Biochemist: The target is a phage envelope protein from Bacteroidota.

Target sequence: MFTLDQINATHAKVKSGADFPQYVQDMKQLGVVAYEMYVTDGHARYVGVGQELRSEPVRPPQFIAVHGDKQALEHALSMHQRGQTDYPTFCRQAAEAGVEKWTTRTVELTCTYYDLQGQVLLVEAIPLPAGQ

Starting antibody Fv, numbered sequentially along each chain: VH: QVQLVQSGAEVKKPGSSVKVSCKASGGTSNLKYNHWVRQAPGQGLEWMGGIDLSDGLTDYNQRFKGRVTITADESTSTAYMELSSLRSEDTAVYYCARSQKLFMFLGGMEYWGQGTLVTVSS VL: DIVMTQTPLSLSVTPGQPASISCRSSQSYVGDDGVDMIHWYLQKPGQSPQLLIYFASFRDSGVPDRFSGSGSGTDFTLKISRVEAEDVGVYYCMQLYRGVSTFGQGTKLEIK

Computed backbone of the complex, before any changes:
């Protein structure tokens, strides 16, 4: 059984973007099989075997476009990866691209972006941490 | 293994243009951001710009904007850099390099080409 | 424009001794996503540059553990715990900010 305090302690270890693969492994070790980030208000959902936790919203709600647009999402990711947008701007662009949430799966090592109808817009593979 | 292979050395006259190619073989589907970096004789590294092969979006060092054009052909995993209005101080080795796109992050320049010497002389 | 200032510009080290190279950025990227977009490269004589450290502190594959990176904000450090003969070359830090990558001037490391 994992708690929000344990999840928050794991988040506190993340000091740079290169920590993301190890963060996924640490979450798996806590018993998290999937976690989801909701674009509407930035709350998270953490799923384990027989367990689910939700975080509080981190911002006022925003509208999600009713149709998913994979190309718009890829553009938003590219802009953010290149340092042209901050995280709040990326989240706004993702909402405009119709992204409801992205789900990180700790066993499959994937990050999947979904629209409001549950359709997959994009799947990204998560590498193992360096040296593994 | 991942290899970045650049086009061969070139000798150019002032005022002309040069176009250098960089073709990647191997690597993962997310090795999609191509950088161009030059090094004049005895000098340090200077980033010129880059392109995301997946969407064609470019970033330029302002010192070169207006003279450099970066393009790509995703189907062949090839990037191009064209430098116009060449001057003698553009004599340099021109490198391509690739970074991985991972989730929200762009990695460092993990793979480098062999370099292309461009000599500008009258 | 971002300015990346490396100190020292030249370093002469007895084999087996430590080395430390500093990199200072005129612009901090930290606080947006918690990501330091700082990378370190080594260019050995006659070779293309190679990645050593990415995101300030992570070693690239195959880089010996005697290399370490640290720092945040505007101040970053590359350390070599015990310098070896194959470590000679020029070390560059680089920052990505708003789509633009900027190299430091380079630090030449020599064996004395």
């Amino acid at each position: 059984m994992f708690t929000l305090d344990q999840i928050n302690a794991t988040h506190a270890k993340v000091k740079s973007g290169a920590d993301f693969p190890q963060y996924v492994q640490d979450m798996k070790q806590l018993g998290v099989v999937a976690y989801e980030m909701y674009v509407t208000d930035g709350h998270a959902r953490y799923v384990g075997v027989g367990q689910e936790l939700r975080s509080e919203p981190v911002r006022p709600p925003q509208f999600i476009a009713v149709h998913g647009d994979k190309q718009a999402l890829e553009h938003a990711l590219s802009m953010h990866q290149r340092g042209q947008t901050d995280y709040p701007t990326f989240c706004r662009q993702a909402a405009e691209a119709g992204v409801e949430k992205w789900t990180t799966r700790t066993v499959e090592l994937t990050c999947t972006y979904y629209d409001l109808q549950g359709q997959v817009l994009l799947v990204e593979a998560i590498p193992l941490p360096a040296g593994q | 293994q991942v290899q970045l292979v650049q086009s061969g050395a070139e000798v150019k006259k002032p005022g002309s243009s040069v176009k250098v190619s960089c073709k990647a073989s191997g690597g993962t589907s997310n090795l999609k951001y191509n950088h161009w970096v030059r090094q004049a004789p005895g000098q340090g590294l200077e980033w010129m710009g880059g392109i995301d092969l997946s969407d064609g979006l470019t970033d330029y060092n302002q010192r070169f904007k207006g003279r450099v054009t970066i393009t790509a052909d995703e189907s062949t995993s090839t990037a191009y850099m064209e430098l116009s209005s060449l001057r003698s101080e553009d004599t340099a080795v021109y490198y391509c390099a690739r970074s991985q796109k991972l989730f929200m992050f762009l990695g460092g320049m993990e793979y480098w080409g062999q370099g292309t010497l461009v000599t500008v002389s009258s | 424009d971002i300015v990346m200032t490396q100190t020292p510009l030249s370093l002469s080290v007895t084999p087996g001794q430590p080395a430390s190279i500093s990199c200072r950025s005129s612009q901090s990227y930290v606080g947006d996503d918690g990501v330091d977009m700082i990378h370190w490269y080594l260019q050995k004589p006659g070779q293309s540059p190679q990645l050593l450290i990415y995101f300030a502190s992570f070693r690239d594959s195959g880089v010996p553990d005697r290399f370490s990176g640290s720092g945040s904000g505007t101040d970053f450090t590359l350390k070599i715990s015990r310098v070896e003969a194959e470590d000679v070359g020029v070390y560059y830090c680089m920052q990505l900010y708003r789509g633009v990558s900027t190299f430091g001037q380079g630090t030449k490391l020599e064996i004395k």

Structural biologist: The structures are modeled, so every effect on binding is a prediction rather than a measurement.

Biochemist: The first step is heavy-chain D59->F + light-chain G99->Y. What happens?

Structural biologist: D59 forms a salt bridge with target R82 and a hydrogen bond with target Q84, while G99 bonds backbone to backbone with that same arginine. Predicted binding is reduced. The variant cannot be placed reliably, so I can only suspect the lost charge pair or crowding where glycine was.

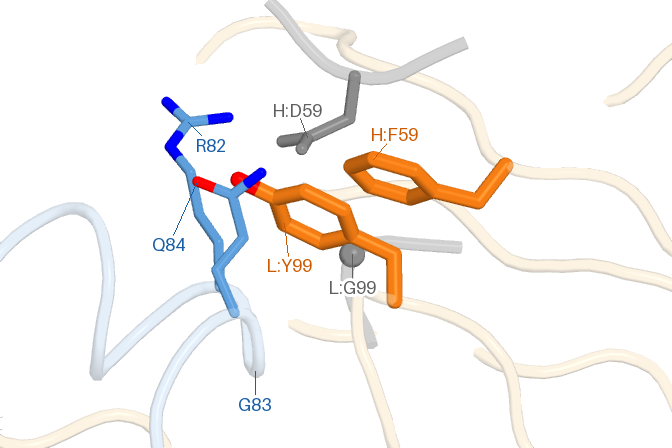
Light-chain G99->Y + heavy-chain D59->F by target R82, G83 and Q84, with old side chains gray, new ones orange and target residues blue. Throughout, dashed lines are the polar contacts of just the one model drawn; the text counts only contacts that most of the models share.

Biochemist: And heavy-chain L31->R + light-chain F58->I?

Structural biologist: L31 has no lasting contact, and F58 rests on target A18 and D19. The pair comes out ahead in the prediction and becomes the baseline. Neither new residue holds a steady contact in this model, which leaves the gain unexplained.

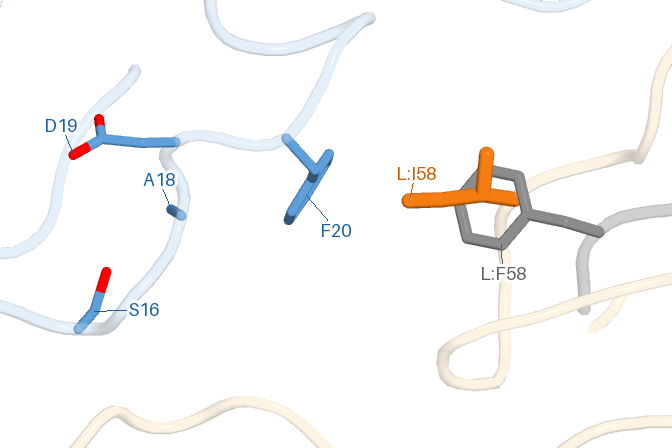
Light-chain F58->I near target S16, A18, D19 and F20.

Biochemist: What about heavy-chain K101->H + light-chain I58->F?

Structural biologist: K101 lies against target Q81 and hydrogen-bonds to it; I58 has no regular partner. This scores below the baseline and yields no trustworthy pose. Histidine may lack lysine's reach, but the step also reverses one of the mutations just kept.

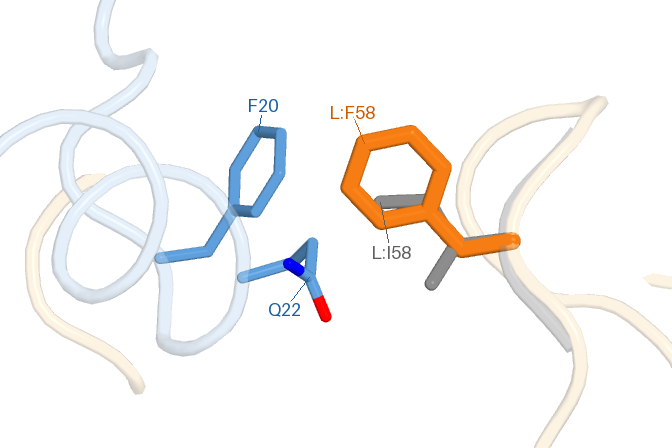
Light-chain I58->F laid onto the earlier design's pose, near target F20 and Q22.

Biochemist: How does heavy-chain D55->P + M104->L fare?

Structural biologist: D55 hydrogen-bonds to target S78, and M104 sits among the target's H80, Y87, F90 and W102 rings. Predicted affinity rises, and both mutations are kept. P55 rests on a target helix at E74 and S78. L104 loses target W102 but keeps the other rings and adds a backbone hydrogen bond to H80. Proline may steady CDR-H2, or leucine may suit the aromatic pocket; their shares cannot be separated.

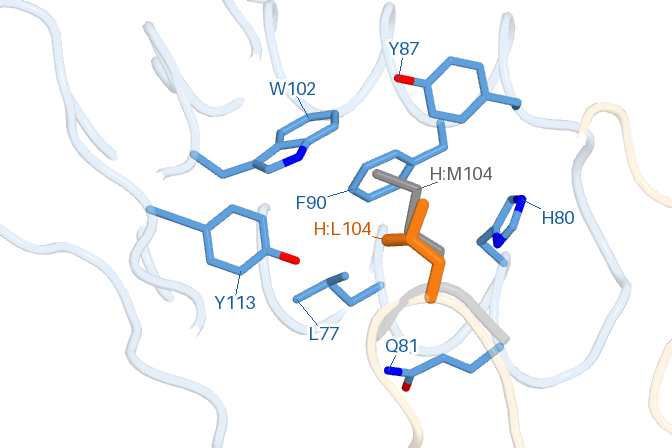
Heavy-chain M104->L among target H80, Y87, F90 and W102.

Biochemist: Next is heavy-chain S29->I + L104->F + light-chain F55->E.

Structural biologist: S29 makes no steady contact, L104 occupies that pocket, and F55 covers target A18. The variant is inferior by the score. F104 reaches target L77 and W102 but loses Y87 and the bond to H80. E55 hydrogen-bonds to target S16 and the backbone of G17 and A18. Perhaps the ring fits less well, or those bonds fail to repay stripping water from glutamate.

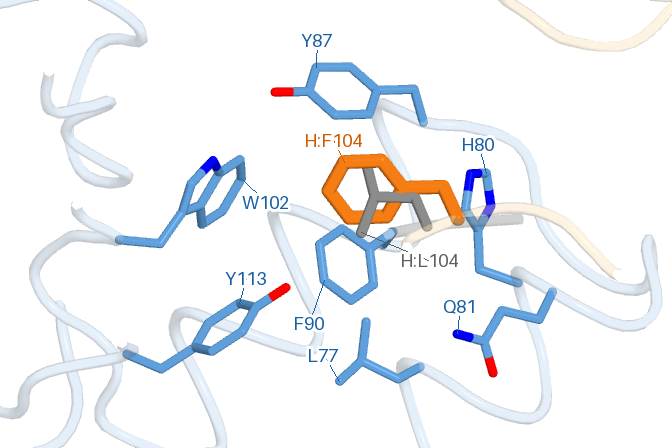
Heavy-chain L104->F among target L77, H80, Y87, F90 and W102.

Biochemist: What does heavy-chain S29->G + light-chain R98->K do?

Structural biologist: S29 is still unengaged, and R98 bonds to target Q84 through its own backbone. Predicted binding is essentially unchanged, so the baseline stays. K98 makes the same bond, which presumably needs no particular feature of arginine.

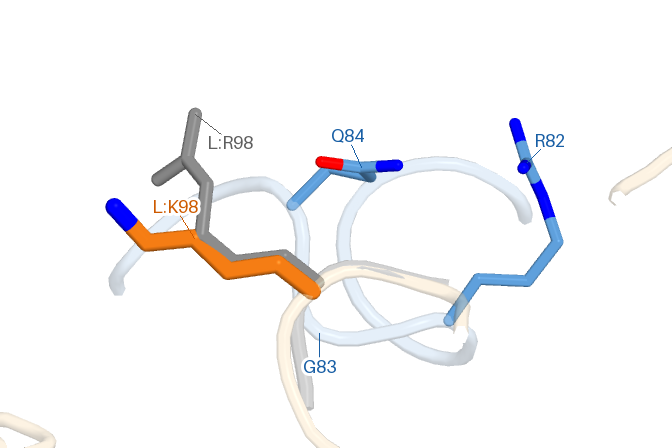
Light-chain R98->K beside target R82, G83 and Q84.

Biochemist: And heavy-chain Q100->Y + F103->H + G107->Y?

Structural biologist: All lie in CDR-H3. Q100 grazes target P127, and G107 has no stable contact. F103 nestles against target F20, W102 and C111, with a backbone bond to Q81. Predicted affinity rises sharply, making this the baseline.

Y100 now lies on target P127, while Y107 only brushes target G17, A18, F20 and P21. H103 keeps target F20, W102 and Q81, and adds hydrogen bonds to W102 and Y113, plus a backbone bond to E124. Heavy-chain L102 also gains target F20 and P21, and heavy-chain L106 gains target Q81. Histidine plausibly satisfies polar groups within an aromatic site, although no mutation here is isolated.

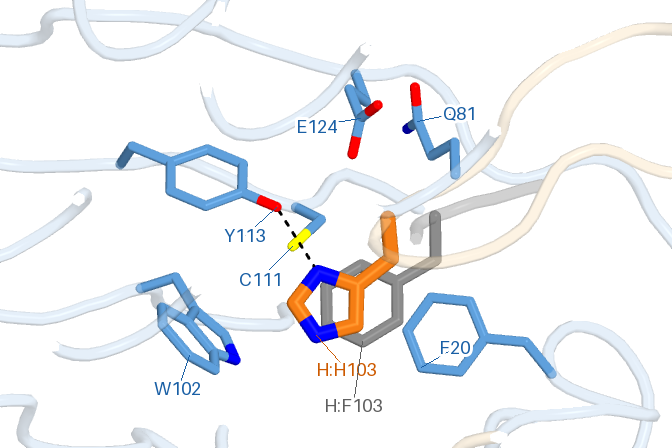
Heavy-chain F103->H among target F20, Q81, W102, Y113 and E124.

Biochemist: How about heavy-chain P55->V + light-chain V35->I?

Structural biologist: P55 touches target E74 and S78, and V35 touches target A18. The pair scores about level and is not adopted. Valine keeps proline's contacts and isoleucine adds target G17, but heavy-chain S54 and light-chain D33 lose hydrogen bonds. These changes may cancel.

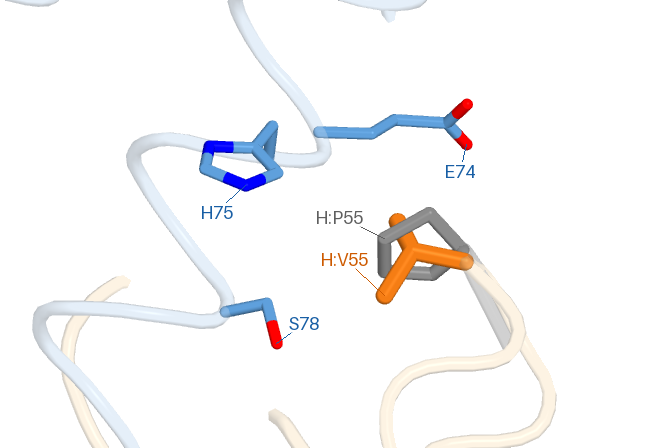
Heavy-chain P55->V beside target E74, H75 and S78.

Biochemist: And heavy-chain P55->R + light-chain S61->Y?

Structural biologist: P55 sits on the helix as before, and S61 skims target A130 and G131. This comes out behind in the prediction. Y61 settles onto both residues, but R55 trades target S78 for Q71 and forms no salt bridge with E74. Heavy-chain S54 and L57 and light-chain D33 each lose an interaction. A long side chain may unsettle CDR-H2 where compact ones fit.

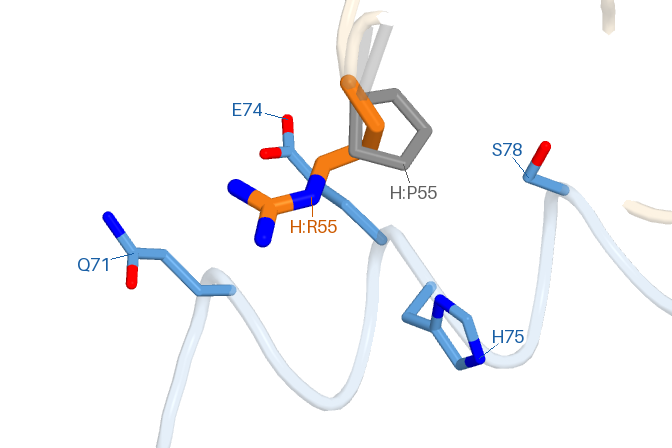
Heavy-chain P55->R beside target Q71, E74, H75 and S78.

Biochemist: What comes of heavy-chain P55->V + L102->F + light-chain D33->M?

Structural biologist: P55 has its helix contacts, and L102 lies against target F20, P21, I126 and P127. D33 hydrogen-bonds to target H11, S16 and the G17 backbone. Predicted affinity holds roughly steady, and the baseline stands. F102 gives up target P21 but reaches C111, E124 and A125. V55 retains only target E74, and M33 merely leans on target G17. Broader packing may offset the lost hydrogen bonds.

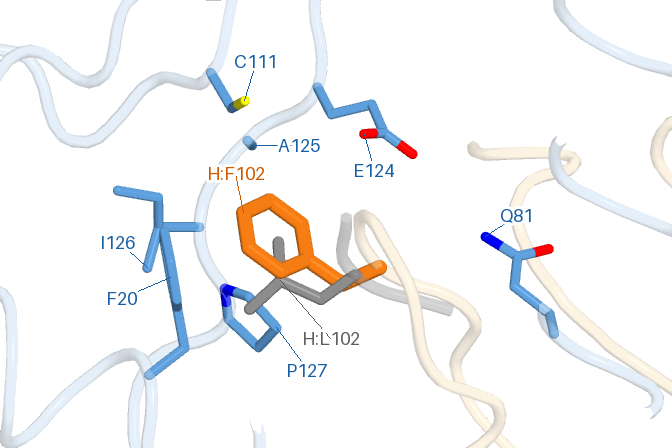
Heavy-chain L102->F among target F20, C111 and E124 through P127.

Biochemist: Then heavy-chain R31->N + Y100->F?

Structural biologist: In the current baseline, R31 forms a salt bridge with target E74 and touches target L122, while Y100 covers target P127. Predicted binding is about the same, and neither mutation is kept. Both replacements lack steady contacts, suggesting those interactions contribute little.

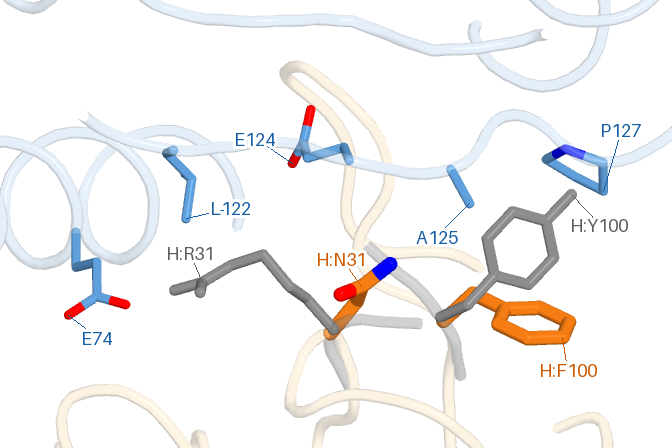
Heavy-chain R31->N + Y100->F near target E74, L122 and P127.

Biochemist: What about heavy-chain F105->Q + light-chain F55->E?

Structural biologist: The rings lie on target G17 and A18, respectively. Predicted affinity falls. Q105 hardly reaches target Q81, E55 finds no lasting partner, and light-chain D33 and V35 lose contacts along target S16 to A18. That patch of small residues probably prefers a nonpolar cover.

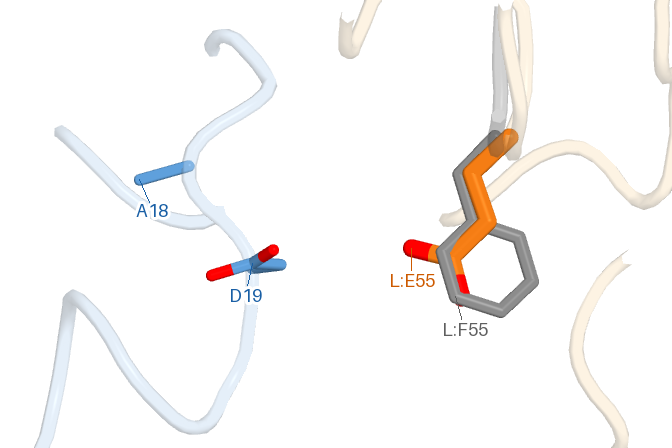
Light-chain F55->E near target A18 and D19.

Biochemist: And heavy-chain F105->I + light-chain Y54->S?

Structural biologist: F105 covers target G17, and the framework residue Y54 just brushes target A18. The variant scores below the baseline. I105 still meets the glycine, while S54 has no steady contact. Neighbors rearrange, with light-chain D33 losing target S16 and light-chain D32 gaining a bond to the backbone of target Y87. The rings may support the surrounding loops, but the contacts give no clear cause.

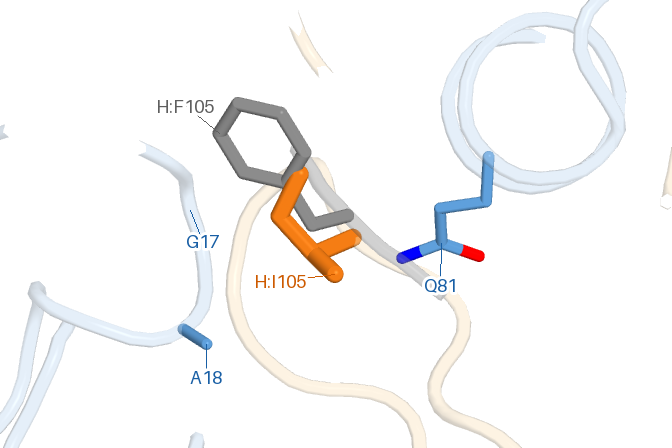
Heavy-chain F105->I near target G17, A18 and Q81.

Biochemist: How does heavy-chain L104->E + L106->V do?

Structural biologist: L104 sits against target H80, Y87 and F90, and L106 against target Q81. Predicted binding is greatly reduced. V106 keeps its partner, but E104 retains only target Y87, and contacts shift elsewhere, with heavy-chain Y33 losing target R82. The likeliest cause is the cost of putting a charge into a largely nonpolar pocket.

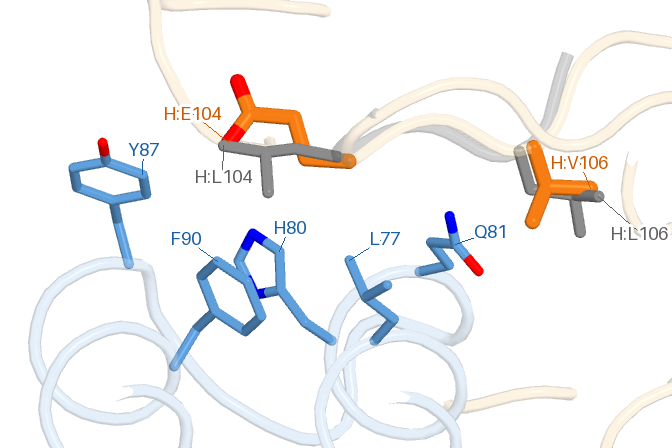
Heavy-chain L104->E + L106->V among target H80, Q81, Y87 and F90.

Biochemist: And heavy-chain R31->S + light-chain R98->K?

Structural biologist: R31 engages target E74 and L122, and R98 has its backbone bond to target Q84. The prediction is roughly a tie, leaving the baseline in place. K98 preserves the bond and S31 loses both partners, again suggesting that this salt bridge is dispensable.

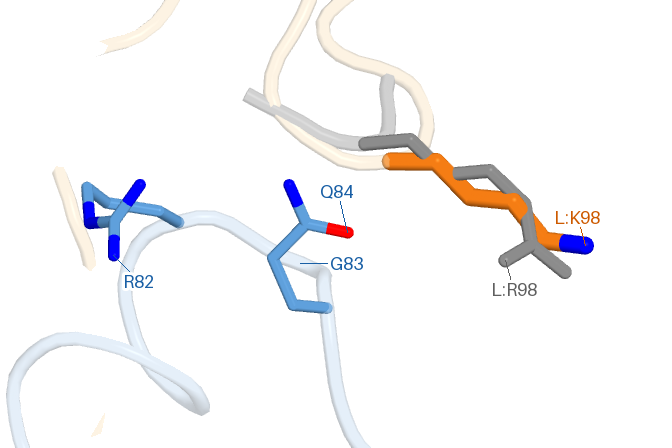
Light-chain R98->K next to target R82, G83 and Q84.

Biochemist: Which design is best overall?

Structural biologist: The one from the seventh step, which scores far above the start and has a confidently predicted interface. It carries heavy-chain L31->R + D55->P + Q100->Y + F103->H + M104->L + G107->Y and light-chain F58->I.

Its sequence: VH: QVQLVQSGAEVKKPGSSVKVSCKASGGTSNRKYNHWVRQAPGQGLEWMGGIDLSPGLTDYNQRFKGRVTITADESTSTAYMELSSLRSEDTAVYYCARSYKLHLFLYGMEYWGQGTLVTVSS VL: DIVMTQTPLSLSVTPGQPASISCRSSQSYVGDDGVDMIHWYLQKPGQSPQLLIYFASIRDSGVPDRFSGSGSGTDFTLKISRVEAEDVGVYYCMQLYRGVSTFGQGTKLEIK

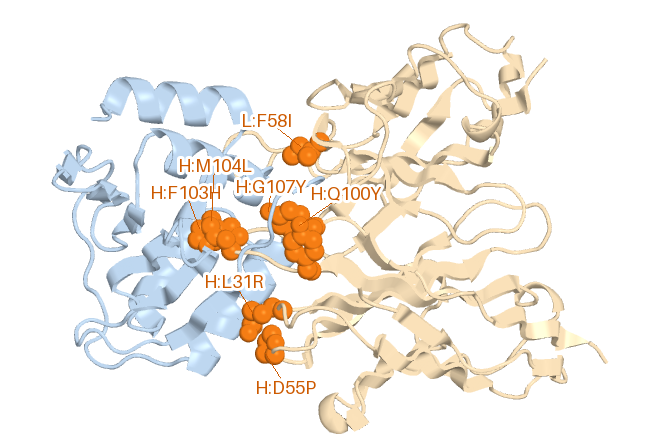
The final complex, with the target pale blue, the binder pale orange and side chains that differ from the start as orange spheres.

Biochemist: So what does this target want from a binder?

Structural biologist: Mutations come in groups, so individual preferences are inferences. The predictions favor an interface centered on CDR-H3: a hydrogen-bonding histidine at heavy-chain 103 facing target W102 and Y113, leucine at heavy-chain 104 in the aromatic pocket, and a sizable nonpolar residue at heavy-chain 102. They also favor compact proline or valine at heavy-chain 55, and rings at heavy-chain 105 and light-chain 54 and 55 around target G17 and A18. Heavy-chain D59 and light-chain G99 seem worth keeping beside target R82, as does heavy-chain K101 beside target Q81, whereas heavy-chain 31 is tolerant and light-chain 98 accepts lysine.

They disfavor arginine at heavy-chain 55, polar replacements for those rings, and, most strongly, the combination that puts glutamate at heavy-chain 104.